Q: Which surface of the target does this binder cover? The target is a VOC domain-containing protein, possibly one domain of it, and the binder is a nanobody.
Target sequence: MAYRFDGLDHVQLAAPEGCEAEARKFFGGILGWEEIPKPATLQKRGGVWFQCGVHQVHIGVQRDFVPAAKAHPAFHVRNLDALRRHLLASGVQITDDDARAEEGVGRFYIHDPYGNRIEFMEKRVTDKRQ
Starting design: QVQLQESGGGLVQAGGSLRLSCAAAGRDSNVNVMGWFRQAPGKEREFVGTMILFSGHTYYADSVKGRFIISRDNAKNTVYLQMNSLKPEDTAVYYCAAGGFYSRDPEDYDYWGQGTQVTVSS

A model of the two together, with the target as the first chain:
């Protein structure tokens, strides 16, 4: 019997103590992710959990939180341009990036409220410009 | 394209306070952080603190936590550094910086002011 990996179960992002209300506004309100319940045994740790597609995203409390400069998750988005327009209209600042355009990938970055880097990307049909 | 201009530097006695201003002109939709670095003679440029522009959250070097406060005035497109309880070791040229991503590394910032001198006498 060989083991195998079936992909991700969740992504953890760290945030400071007291982050929950701001996380609900951003991940729930702006991004539109559905909040999911935490297990009762984990309720005292703080934080808040969300569903993003088929994966969970856990916002976990870290007392000594400081954002990482480079480490980040990347989320696949259908209709990336609509997300971009929505985020800009919501006051979220965006860093555009075309480094993967030859692979047929559009992407851009944001920070969450706490300064975590987040990538949104969409794999597209091979570029018709060529 | 963003141009940054610092002001408010000067001579101050130890224990005193000083407020630096960084006025931003121009636009770059890819600017997501603004912050402060400093450089003392013979030393490398050192991280002081940075603001996440979307949320206003701020992060500081350990050496200035509790004494320095970054704030902003969105109407004037200006970021401030309030420096309290100043010490002789805070003497440096202070630079405003802006970039696309949070970092403590000066090389990760795209725009820089010319710097303003802060001198703290004992």

A: It covers a patch built from strand residues Y109, H111, D112, G115 and R117 of the target, the loops at F65 to A69, G91 to T95 and P113 to Y114, and helix residues E22 and F26. The patch is mostly apolar and aromatic, with a few charges among the greasy residues.

All three of the binder's CDR loops take part. In CDR1, N30 and N32 sit over the target's T95 and Q93. In CDR2, I52 lies on G115, F54 nestles among F26, G91, V92 and P113, S55 bonds to the backbone of P113, H57 reaches E22, and Y59 rests on F65, P67 and Y114. In CDR3, G100 bonds to T95 through its backbone, F101 meets T95, Y109, H111 and R117, and Y102 touches P67. Residues are counted straight along each chain as shown, not by an antibody scheme.

Nobody has measured binding here: the structures and the effects of every edit are a prediction model's output.

Q: Is the double edit F54L plus Y59R, both in CDR2, likely to hurt the interaction with the target?

A: Yes, the prediction is that it hurts badly, so the template stays as it was. F54 fills a space between the target's F26, G91, V92 and P113, while Y59 lies against F65, P67 and Y114 and bonds to the backbone of Y114. With both replaced, the model cannot place either new side chain with confidence. A likely reason is that two aromatic rings are gone from a greasy surface, one of them exchanged for a charge. The pair was changed together, so the blame can't be divided.

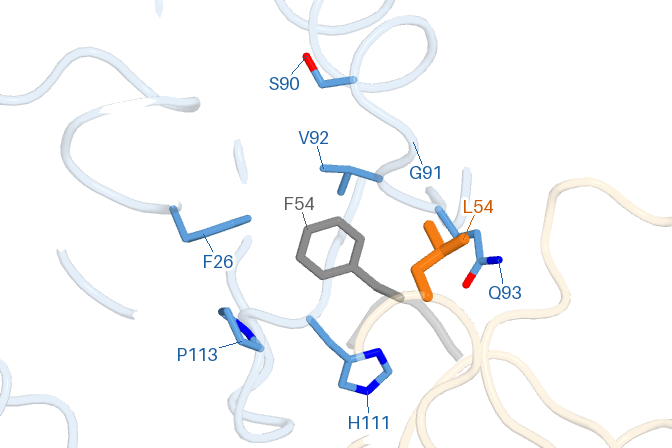
F54L, with the old side chain in gray, the new one in orange and target residues including F26, V92, Q93 and P113 in blue, the variant laid onto the earlier design's pose. Dashes in these pictures mark polar contacts in a single prediction; only those that persist from model to model count as bonds in the text.

Q: How does F101I, in CDR3, change affinity for the target?

A: It probably lowers it, and by a lot, so F101 stays. In the template, the F101 ring touches four target residues: T95, Y109, H111 and R117. Isoleucine is also apolar, but the model finds no reliable position for it. It is smaller and has no ring, which suggests that greasiness alone is not enough here.

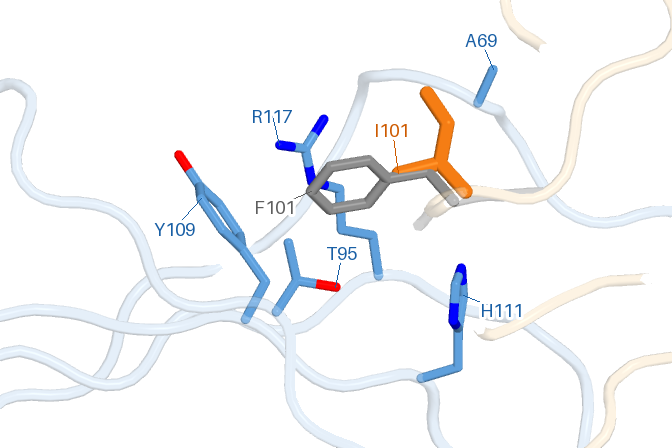
F101I beside the target's A69, T95, Y109, H111 and R117.

Q: Is the S29L variant a stronger or weaker binder than the template?

A: Neither; it is predicted to be about on par, and the template is kept. S29 is a CDR1 residue at the rim of the interface, only loosely near the target's I94. Leucine comes loosely near Q93 as well, without settling firmly on either. A larger apolar side chain probably gains little where there is so little surface to cover.

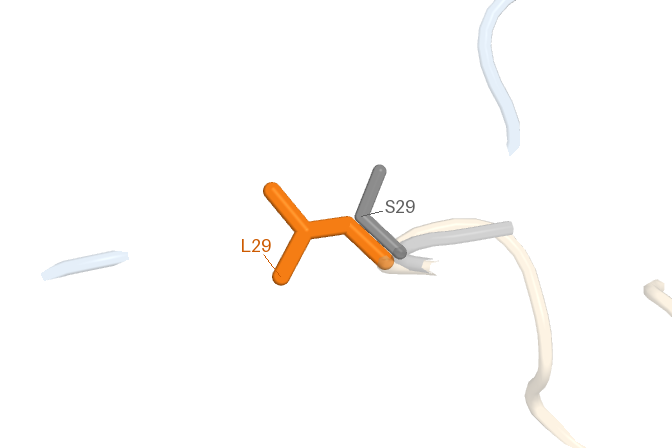
S29L in CDR1, with no target residue close enough to be drawn.

Q: Is the G100A variant better, worse, or the same as the template for binding the target?

A: Better, according to the prediction, and A100 is carried forward. G100 has no side chain and meets the target through a backbone hydrogen bond to T95. In the new model that bond is no longer listed, but alanine's methyl group rests on T95, and I52 in CDR2 now also touches H111. The likely benefit is a small apolar contact that glycine cannot make.

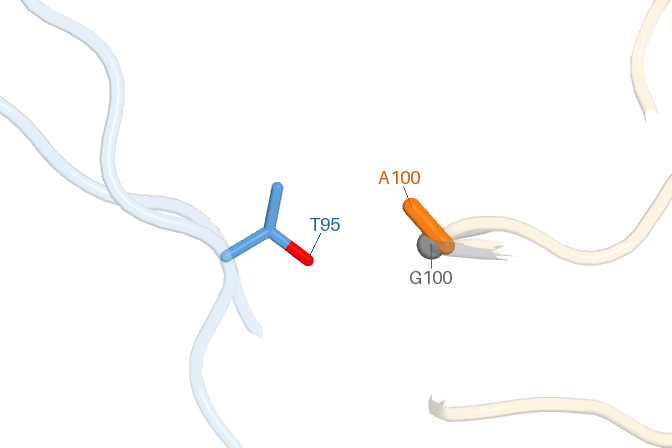
G100A next to the target's T95.

Q: Is A100E together with F101S likely to hurt the interaction?

A: Yes, it is expected to weaken it, and the template keeps A100 and F101. On paper the pair has attractions: E100 forms a salt bridge with the target's R117 and a backbone hydrogen bond to H111, S101 bonds to H111 and touches A69, and CDR1 picks up new bonds to Q93. But F101's broad contact with T95, Y109, H111 and R117 is gone, as are A100's contact with T95 and I52's with H111. Serine is probably too small and polar to replace the ring, though the two edits can't be judged separately.

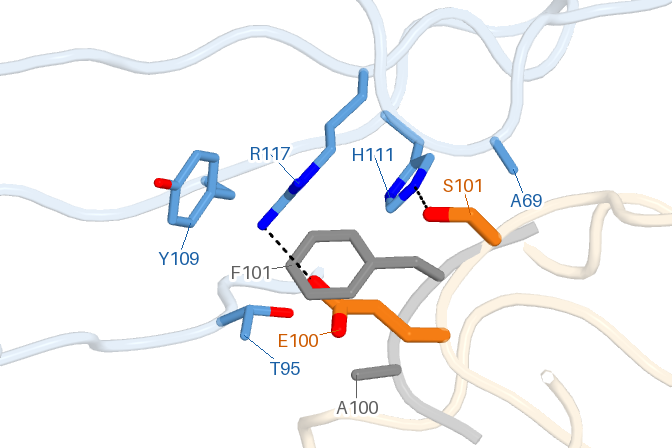
F101S and A100E near the target's A69, T95, Y109, H111 and R117.

Q: How does F101W change affinity for the target?

A: It probably lowers it, so F101 remains in the template. Tryptophan still touches the same four target residues: T95, Y109, H111 and R117. The losses are around it: N30 no longer rests on T95, N32 leaves Q93, and Y102 leaves V66. The larger ring system may crowd its neighbors out of place.

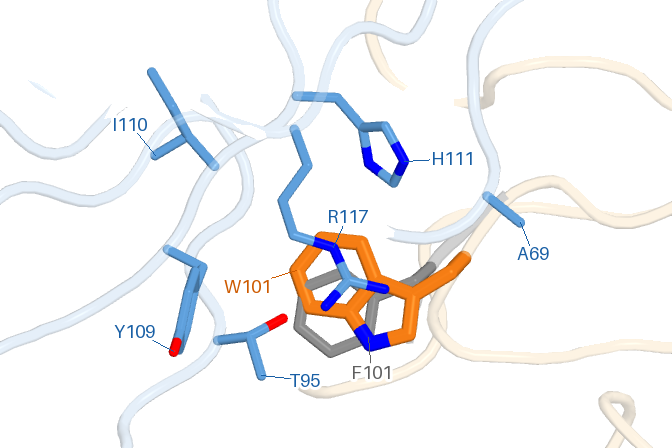
F101W among the target's A69, T95, Y109, I110, H111 and R117.

Q: Is the S55W variant a stronger or weaker binder than the template?

A: Weaker by a wide margin, in the model's ranking, and S55 is retained. This small CDR2 residue sits on the target's P113 and bonds to its backbone. W55 makes more contacts of its own, covering F26, H111, D112 and P113 and bonding to the backbone of H111 and D112. Yet F54 loses F26 and P113, shifting toward Q93, and N32 loses Q93. The bulky newcomer probably takes space that F54 was using, so a higher contact count at one position does not mean a better interface.

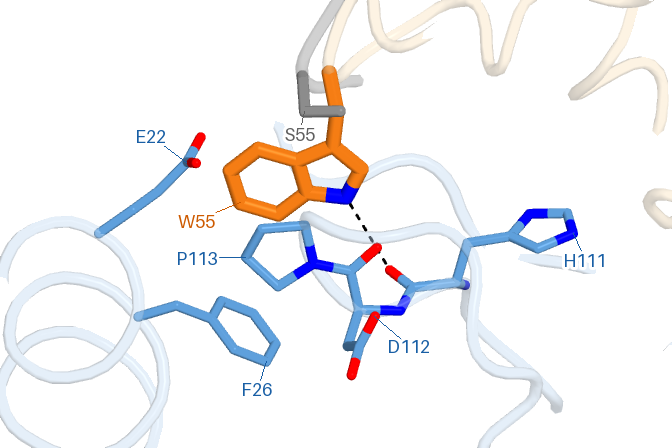
S55W with the target's E22, F26, H111, D112 and P113.

Q: Is the F101Y variant better, worse, or the same as the template?

A: Much worse, by prediction, so F101 stays again. Tyrosine keeps the aromatic ring and adds one hydroxyl group, but the model cannot settle on a position for it against T95, Y109, H111 and R117. The added polar group may be unwelcome where the phenylalanine ring sits. Without a reliable pose, the contacts can't confirm that.

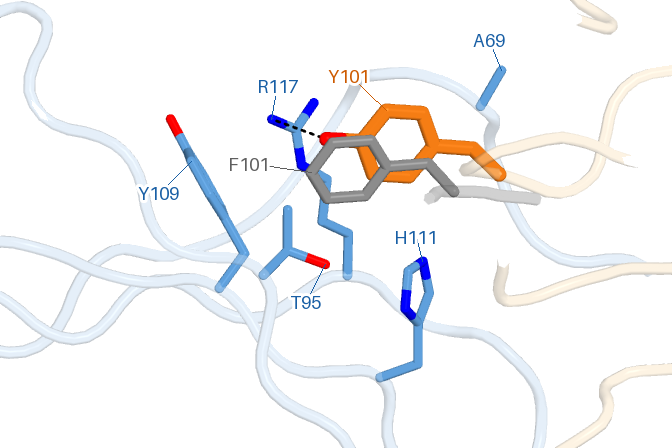
F101Y near the target's A69, T95, Y109, H111 and R117.

Q: Is N32I combined with F101Y likely to hurt the interaction?

A: Yes, it is predicted to hurt, though the drop is smaller than for F101Y alone; the template is unchanged. I32 rests on the target's Q93 and H111, giving up N32's hydrogen bond to T95. Y101 now touches only A69, far less than F101 covered. Elsewhere I52 loses H111, Y59 loses its packing on Y114, and Y102 loses its backbone bond to H111. The poorly seated tyrosine is a plausible cause, and isoleucine may soften the damage, but N32I was not tested by itself.

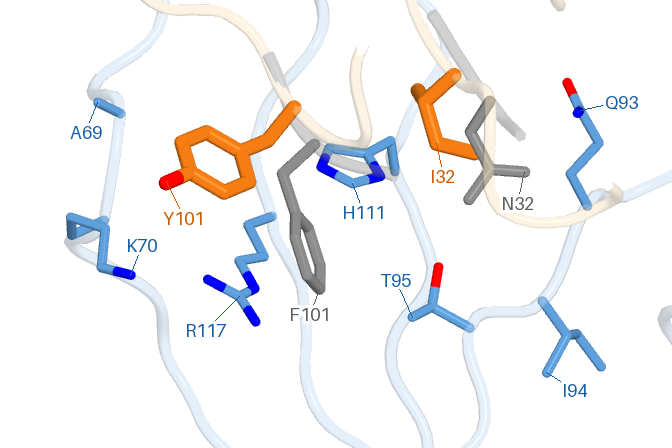
F101Y and N32I with target residues including A69, Q93, T95, H111 and R117.

Q: How does N30R with A100S change affinity for the target?

A: It probably lowers it sharply, so neither edit is kept. R30 still lies against the target's T95, as N30 did. S100 is only loosely near T95 and H111, where A100 had made firm contact with T95. Exchanging a methyl group for a polar one may cost something there, but these contacts hardly account for so large a fall, and the share of each edit is unknown.

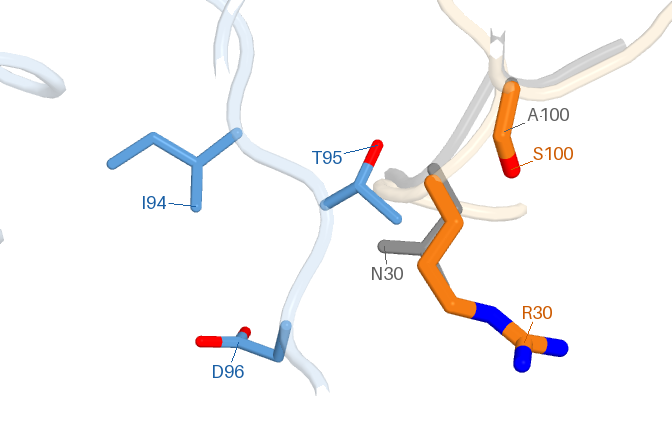
N30R and A100S near the target's I94, T95 and D96.

Q: Is the I52R variant a stronger or weaker binder than the template?

A: Much weaker, the model suggests, and I52 is kept. I52 is a compact CDR2 side chain resting on the target's H111 and G115. Arginine has no dependable position in the prediction. The simplest reading is that a long, charged side chain does not suit a spot filled by a compact, apolar one.

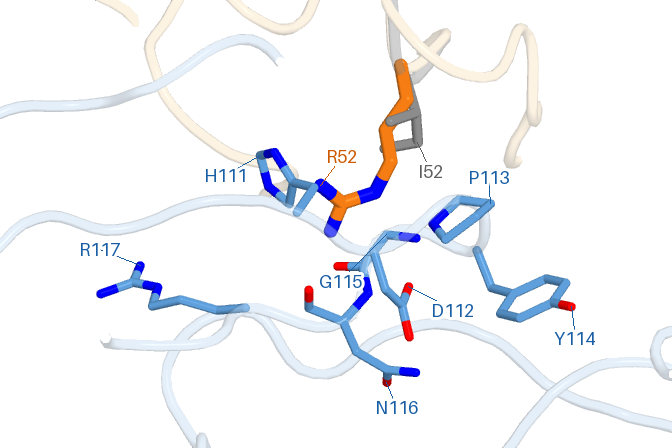
I52R with target residues including H111, P113, Y114, G115 and R117, the variant laid onto the earlier design's pose.

Q: Is F54L, now on its own, better, worse, or the same as the template?

A: Worse, by prediction, and F54 stays. Leucine remains near the target's F26, G91, V92 and P113, and near H111 and D112, but all of these contacts are loose. N32 also loses Q93, and I52 loses H111. Leucine is smaller and lacks the ring, so it probably fills the space less well. The loss is milder than when Y59R came along, although that pair was tried in an earlier template.

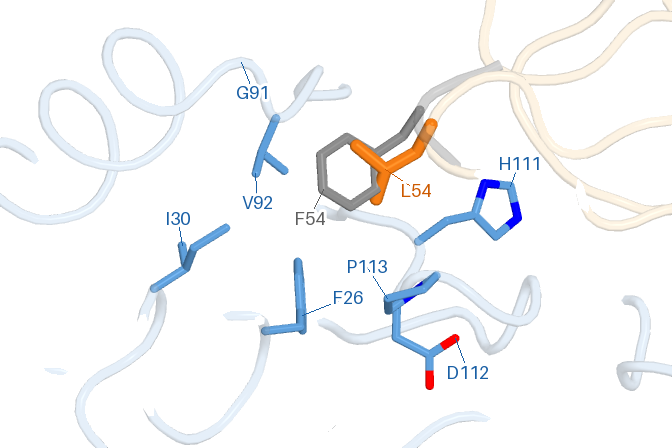
F54L among target residues including F26, I30, G91, V92, H111 and P113.

Q: Is N32S with E107D likely to hurt the interaction?

A: No, it is actually expected to help, and both edits are carried forward. N32 had rested on the target's Q93 and bonded to T95, whereas S32 has only loose contacts with Q93, I94, T95 and H111. Position 107, in CDR3, has no steady target contact before or after, and its negative charge is preserved. Around them, N30 and A100 gain backbone hydrogen bonds to T95, and F54 gains one to Q93, while I52 loses H111 and Y102 loses V66. A smaller residue at 32 may let its neighbors sit better, but the two edits were not separated.

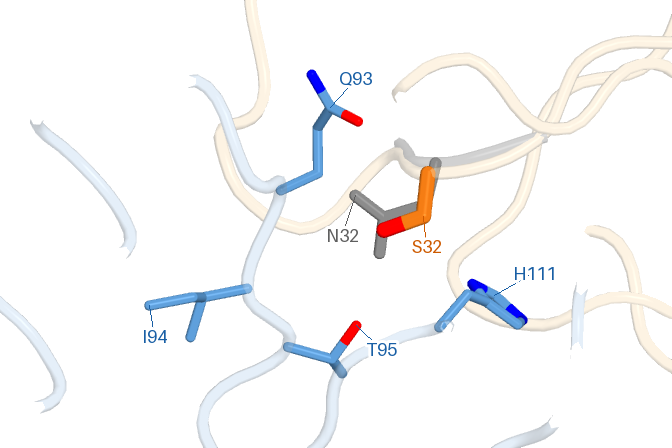
N32S near the target's Q93, I94, T95 and H111.

Q: How does N30S change affinity for the target?

A: It probably raises it, and S30 joins the template. The contacts do not explain why. N30 touched the target's T95, bonded to it through its backbone, and used its side chain to bond to the backbone of D96. S30 keeps only the packing on T95, and A100 loses its backbone bond to T95. All that can be said is that the model favors the shorter side chain despite fewer listed bonds.

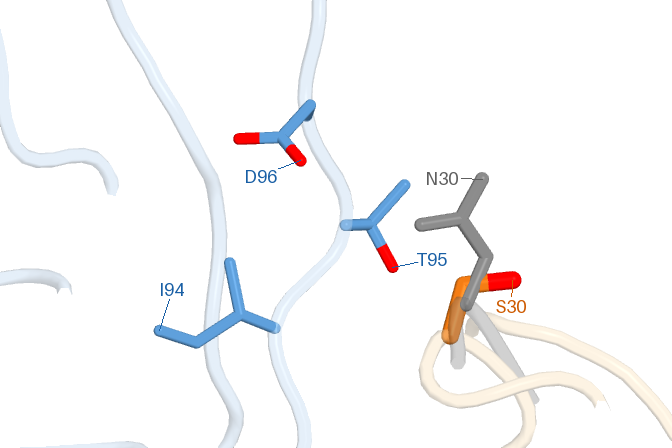
N30S beside the target's I94, T95 and D96.

Q: Is the A100G variant a stronger or weaker binder than the template?

A: Weaker, according to the model, so A100 stays. Glycine regains a backbone hydrogen bond to the target's T95 but loses the methyl group that rested there, and F101 no longer touches H111. This mirrors the earlier gain from G100A, again suggesting that the small apolar contact is worth more than the listed bond.

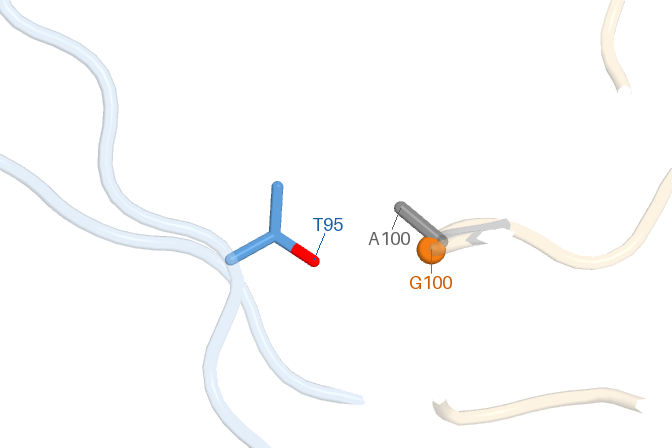
A100G next to the target's T95.

Q: Is S30N with S32Q better, worse, or the same as the template?

A: Worse, the prediction says, and both serines are kept. N30 recovers its bonds to T95 and to the backbone of D96. Q32 touches Q93, I94, I110 and H111 and forms several hydrogen bonds, where S32 had simply rested on Q93 and bonded to H111. So the interface looks richer but ranks lower. Holding a long, flexible glutamine in place may cost more than its bonds return, though the two edits can't be separated.

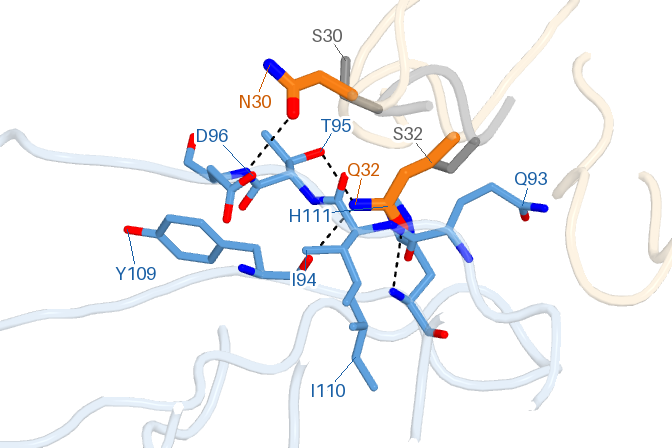
S32Q and S30N with target residues including Q93, T95, D96, Y109 and H111.

Q: Which candidate is the overall best, and how does it differ from the start?

A: It is the one carrying N30S, N32S, G100A and E107D, and it is predicted to bind far better than the starting design.
Final design: QVQLQESGGGLVQAGGSLRLSCAAAGRDSSVSVMGWFRQAPGKEREFVGTMILFSGHTYYADSVKGRFIISRDNAKNTVYLQMNSLKPEDTAVYYCAAGAFYSRDPDDYDYWGQGTQVTVSS

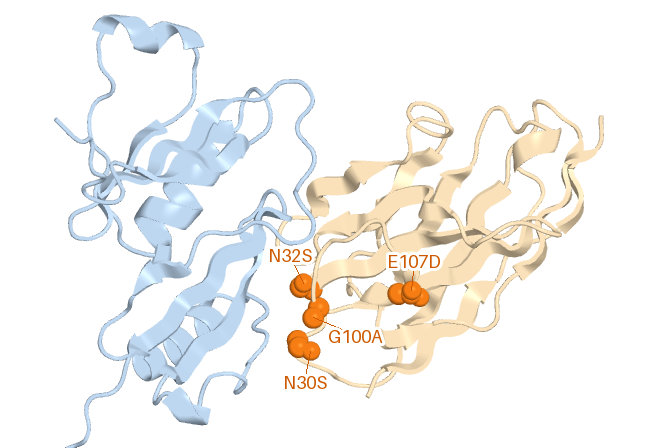
The whole final complex, target in pale blue and binder in pale orange, with the side chains that differ from the start as orange spheres.

Q: What does this target want from a binder?

A: The predictions favor a few well-seated apolar and aromatic side chains, with small residues around them. F101 is the clearest case: it covers T95, Y109, H111 and R117, and isoleucine, tyrosine and tryptophan each rank lower alone. F54 should also stay aromatic, since leucine fills the space among F26, G91, V92 and P113 less well. I52 suits a compact apolar side chain, and arginine there is strongly disfavored. Y59 looks valuable against F65, V66, P67 and Y114, but it was changed only alongside F54.

Small residues are favored at three positions. S55 fits against P113, where tryptophan disturbs F54. Alanine at 100 beats glycine in both directions; serine and glutamate there were tried only in pairs that ranked lower. Serine at 30 is preferred over asparagine, and serine at 32 looks favorable, though it arrived with E107D. S29 tolerates leucine without benefit. H57 and Y102 contact the target but were never changed, so their importance is untested.

What to avoid is bulk that displaces a neighbor, charge in place of an apolar contact, and long polar side chains added for their bonds. Several candidates gained contacts and still ranked lower, so how well the whole set fits seems to matter more than how many contacts one residue makes.